# Substitutions in a nanobody designed against a DUF2591 protein

The starting design was a 119-residue nanobody (VHH) with no confidently predicted position on its target, a DUF2591 domain-containing protein from Paraburkholderia fungorum. All structures and binding outcomes described here were computed rather than measured.

Target sequence: MDAFIDCLIYLDVPAAEMTTVHVSPNETLEIQVGVGLKVAAVYKTLDGWIADPDCAYWYGREGDTRYIWASAEPGGLLFCGRVESSLWSGWLTVLCARLSLVLGREVHDAEM

Starting nanobody: QVQLVESGGGLVQAGGSLRLSCGASGTGVSIVYLGWYRQASGKQRELVASITSSGRTFYADSVKGRFTISRDNAKNTVYLQMNSLKPEDTAVYYCKALVLSGGKTPFYWGQGTQVTVSS

Numbering is sequential along each chain and follows no antibody scheme. Substitutions always refer to the nanobody. Each mutant was built on and compared with the baseline, the best design up to that point.

## F107W

Carrying F107W, the complex was predicted to be less stable than the baseline. The larger aromatic ring in CDR3 left the nanobody without a reliable pose, so no contact explained the loss.

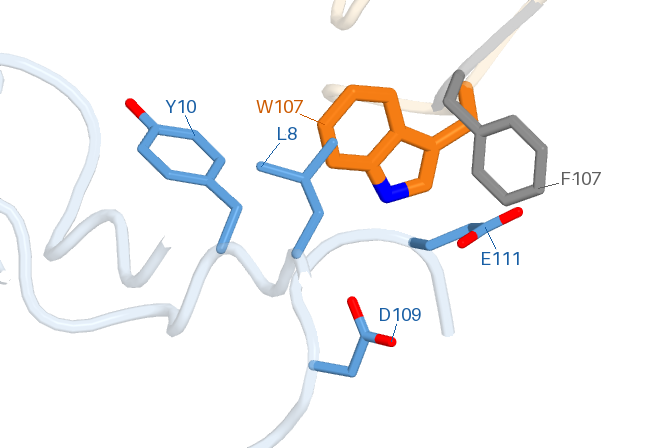
F107W near target L8, Y10, D109 and E111, with the old binder overlaid on the new pose (old side chain gray, new orange, target blue). Dashes in these pictures mark polar contacts in a single prediction; the text counts only contacts that most of the models share.

## S54T

When S54T was introduced, predicted binding declined. Threonine kept the hydroxyl at this CDR2 position and added a methyl group, but neither residue could be placed against the target with confidence.

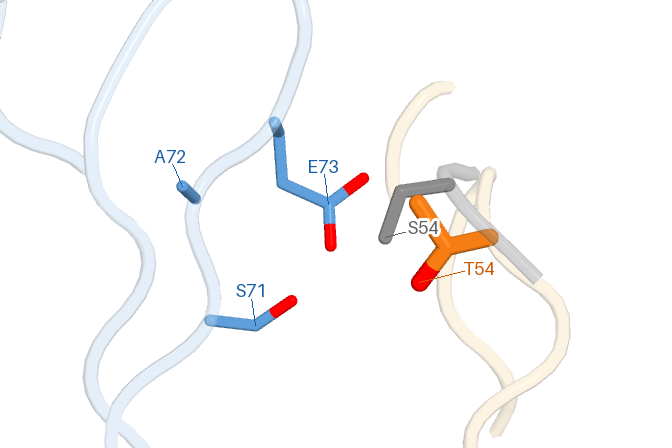
S54T near target S71, A72 and E73.

## S54R, K104L and T105L

Judged against the baseline, this mutant's modelled hold was looser. It added a long cationic side chain to CDR2 and made CDR3 more hydrophobic. The pose remained uncertain, and the individual effects could not be separated.

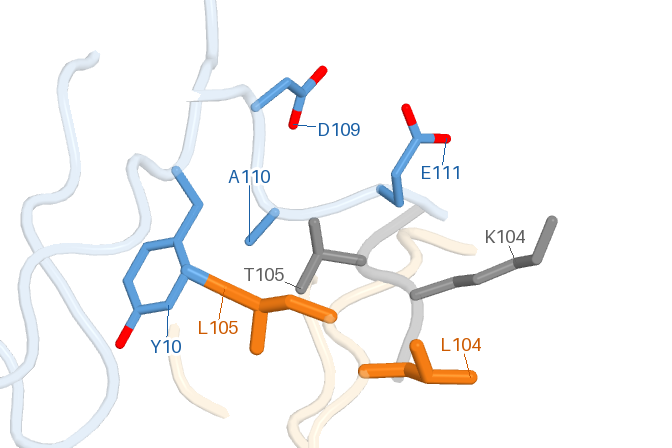
K104L and T105L near target Y10, D109, A110 and E111.

## Y33F, R56Q and L98I

Together, these substitutions probably lowered predicted affinity. They removed a hydroxyl from CDR1 and a charge from CDR2, and shifted a side-chain branch in CDR3. No dependable contacts were available to explain the result.

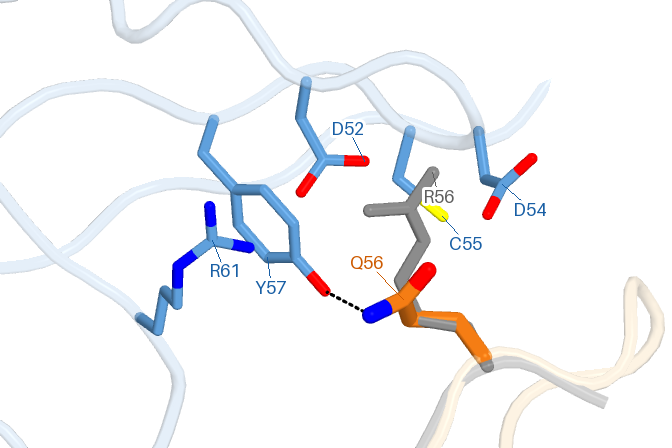
R56Q near target D54, C55 and Y57, with the old binder overlaid on the new pose.

## S54N

S54N was classified as affinity-reducing in the predictions. An amide can form hydrogen bonds, as a hydroxyl can, but the exchange in CDR2 produced no defined interface.

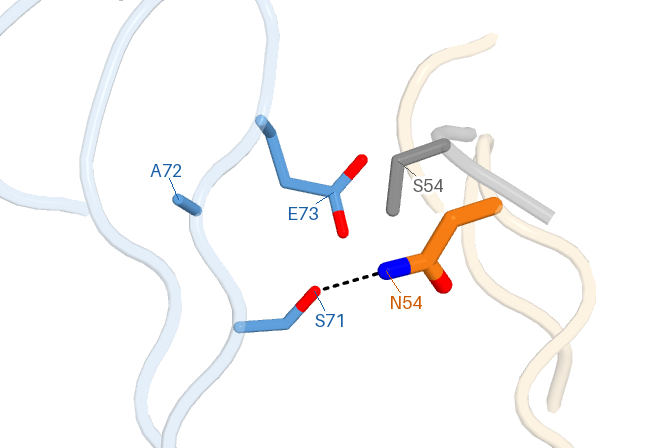
S54N near target S71, A72 and E73.

## T52V, S54A and K104F

With these substitutions, the modelled complex appeared less stable than the baseline. CDR2 lost its hydroxyls at positions 52 and 54, and a CDR3 lysine became aromatic. The more hydrophobic surface found no reliable placement.

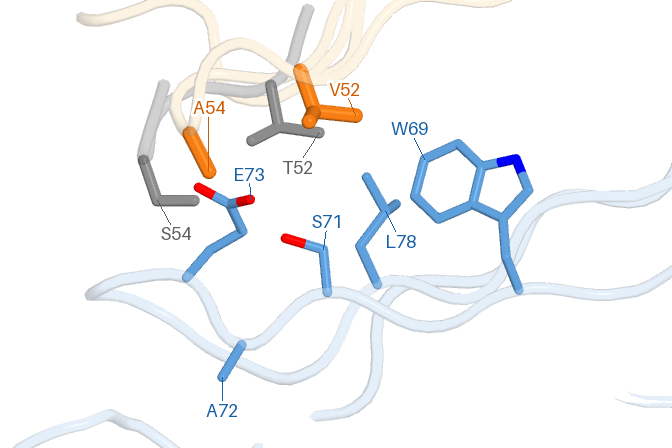
T52V and S54A near target W69, S71, E73 and L78.

## T52I and K96R

When T52I and K96R were introduced, computed binding declined. The former made a CDR2 position nonpolar, while the latter kept a positive charge at the base of CDR3. With docking still unresolved, the cause was unclear.

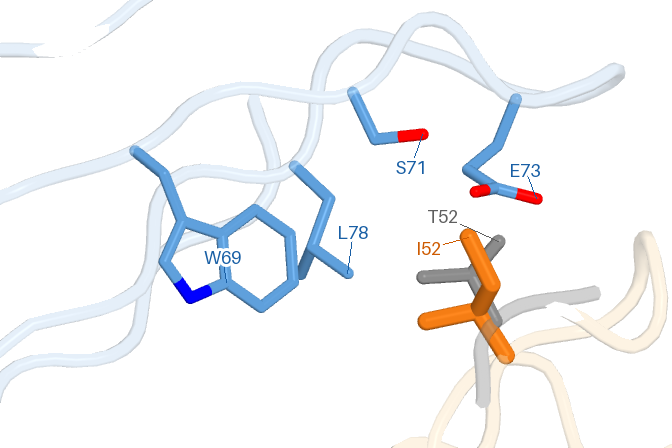
T52I near target W69, S71, E73 and L78.

## Y33M and S54L

This mutant's predicted hold was looser than the baseline's. Flexible methionine replaced an aromatic ring in CDR1, and leucine replaced a small polar residue in CDR2. Neither had contacts that could be trusted.

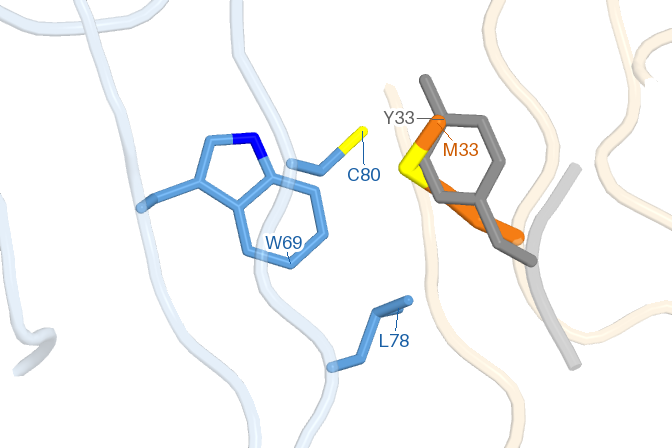
Y33M near target W69, L78 and C80.

## P106Y

P106Y probably made no real difference to predicted affinity. Whereas the CDR3 proline had no assignable partner, tyrosine rested against M112 at the target's C-terminus. That contact brought no evident benefit, and the substitution was not retained.

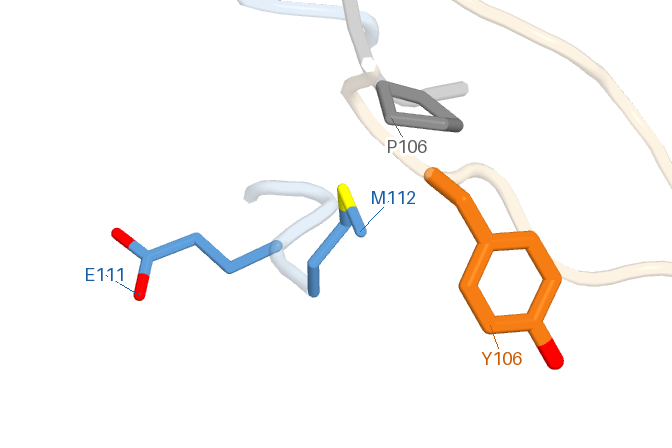
P106Y near target E111 and M112.

## T52S and L98I

The predictions classified this pair as affinity-reducing. Both changes were conservative, removing a methyl group in CDR2 and reshaping an aliphatic side chain in CDR3. The binding orientation stayed undetermined and offered no explanation.

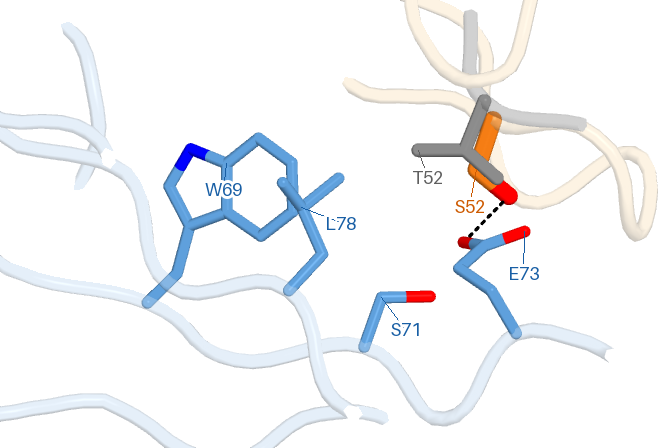
T52S near target W69, S71, E73 and L78.

## S53G and R56S

Carrying S53G and R56S, the complex was computed to be less stable. CDR2 gained backbone freedom and lost a positive charge, without settling into a credible pose. The starting design remained the baseline.

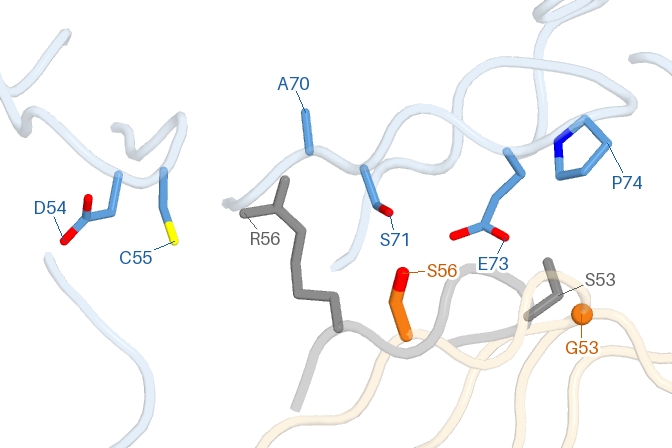
S53G and R56S near target D54, C55, S71 and E73.

## V32I, T105Y and P106A

When these substitutions were introduced, predicted binding improved. Previously unplaced positions now had partners: I32 in CDR1 packed against target Y10 and E73, and Y105 in CDR3 against target Y10 and G75. A106 only grazed target E111.

The larger isoleucine and tyrosine may have anchored the nanobody around the exposed ring of target Y10, while removing proline may have let CDR3 adjust. No single substitution could be credited, and all were carried into the new baseline.

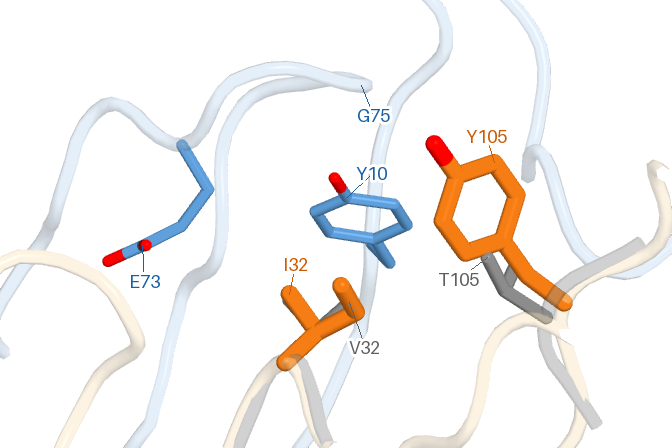
V32I and T105Y near target Y10, E73 and G75, with the old binder overlaid on the new pose.

## S50N and F58Q

Judged against the new baseline, this mutant's modelled hold was much firmer. In CDR2, F58 had packed against target E62 and W69. Q58 kept the E62 contact, packed against target Y67, and hydrogen-bonded to both Y67 and W69. S50 had only brushed target W69, and N50 lay similarly lightly against W69 and C80. Nearby, nanobody T52 shifted its packing from target E73 to L78.

Tyrosine and tryptophan carry polar groups that a glutamine amide can engage and a phenyl ring cannot. This plausibly contributed to the gain, although Q58 was not tested apart from N50. Both entered the baseline.

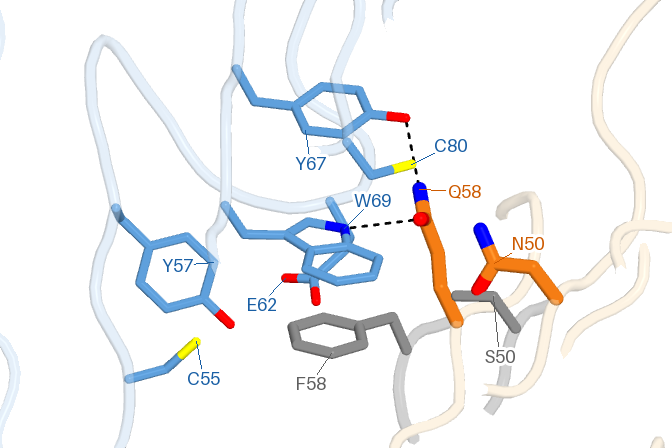
S50N and F58Q near target E62, Y67, W69 and C80.

## R56E

R56E probably caused a large loss of predicted affinity. In CDR2, R56 had formed a salt bridge with target E62, hydrogen-bonded to Y57 and packed against W69. With glutamate, the nanobody no longer docked reliably. Charge reversal presumably replaced attraction to E62 with repulsion, and the shorter side chain may also have sacrificed the aromatic contacts. R56 was kept.

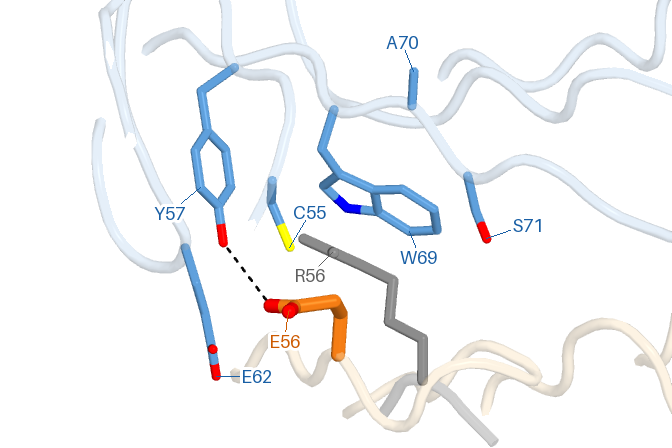
R56E near target Y57, E62 and W69.

## K96W

K96W was classified as strongly affinity-reducing in the predictions. At the base of CDR3, K96 had packed against target L8, whereas the tryptophan mutant had no trustworthy pose. A slender, flexible chain may fit here where a rigid indole cannot, though loss of the charge could also have mattered. K96 was kept.

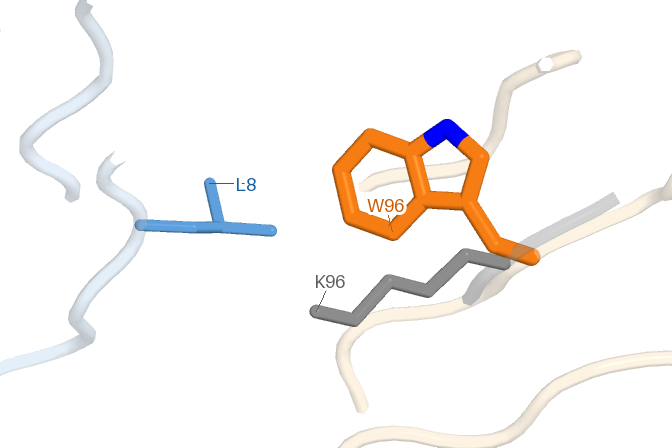
K96W near target L8, with the mutant overlaid on the earlier design's pose.

## F107W with the accumulated substitutions

Carrying F107W, the modelled complex appeared more stable than the baseline. F107 had packed against target L8 and made a backbone hydrogen bond to E111. W107 preserved both and extended its packing to target I9 and L78, suggesting that the broader indole covered this hydrophobic strand surface more fully. It joined the baseline.

The same substitution had been unfavorable in the starting design. Its benefit apparently depended on the other substitutions, perhaps because they positioned CDR3 over this patch.

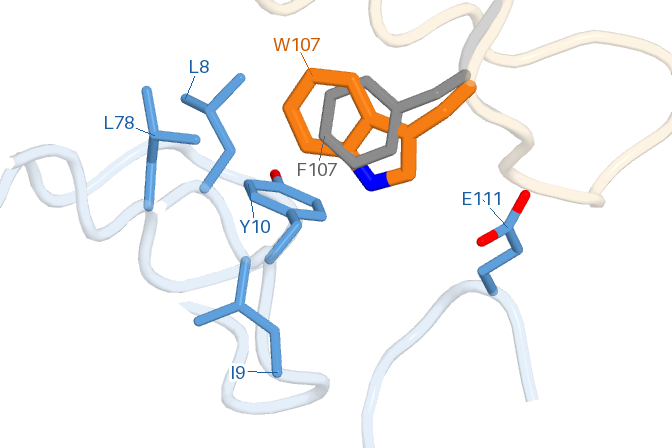
F107W near target L8, I9, L78 and E111.

## S54K, Y105R and W107E

When these substitutions were introduced, predicted binding declined sharply. S54 had hydrogen-bonded to target S71 and E73, engaging E73 through a backbone bond as well. Y105 had packed against target Y10 and A110, and W107 against L8, I9 and L78. With charged residues at these positions, the pose became indeterminate.

Lysine may have been too long for the close polar contacts of CDR2, and the charges in CDR3 were probably poor replacements for aromatic packing. Their separate effects were unresolved, and none was retained.

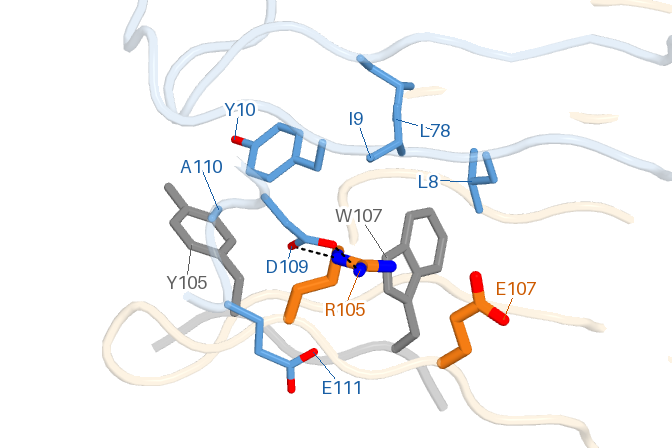
Y105R and W107E near target L8, I9, Y10, L78 and A110.

## Final design

The best design carried V32I, S50N, F58Q, T105Y, P106A and F107W. It had a confidently modelled interface and was predicted to bind far better than the starting nanobody.

Final nanobody: QVQLVESGGGLVQAGGSLRLSCGASGTGVSIIYLGWYRQASGKQRELVANITSSGRTQYADSVKGRFTISRDNAKNTVYLQMNSLKPEDTAVYYCKALVLSGGKYAWYWGQGTQVTVSS

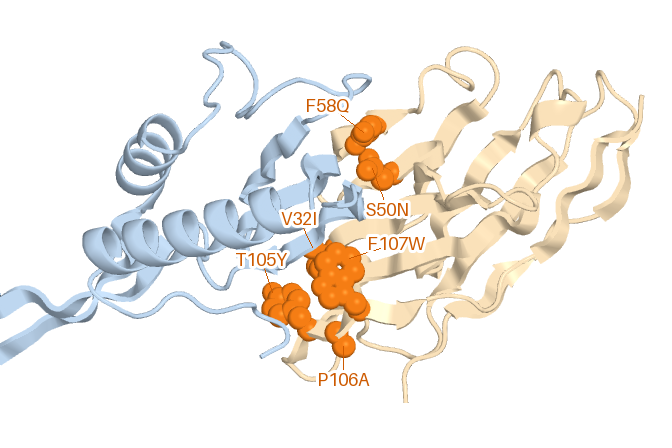
The final complex, with the target pale blue, the nanobody pale orange and the substituted side chains as orange spheres.

## What the predictions favored

The predictions favored hydrophobic coverage of the target strands bearing L8, I9, Y10 and L78. On the nanobody, this meant a large aromatic at 107, supported by Y33 and the slender K96, with I32, L98 and Y105 gathered around target Y10. Framework Y37 added packing against target D6.

CDR2 called for more polar chemistry. The small hydroxyl residues T52, S53 and S54 hydrogen-bonded to target E73, with S54 also reaching S71. A long, positive side chain at 56 suited target E62 and Y57, and an amide at 58 suited target Y67 and W69.

The predictions disfavored an acid at 56, tryptophan at 96, and the combined introduction of charges at 54, 105 and 107. Every replacement of T52 or S54 occurred in a mutant with weaker predicted binding, although most were tested alongside other changes and before a pose had emerged. As F107W showed, such early results need not hold once the interface has formed.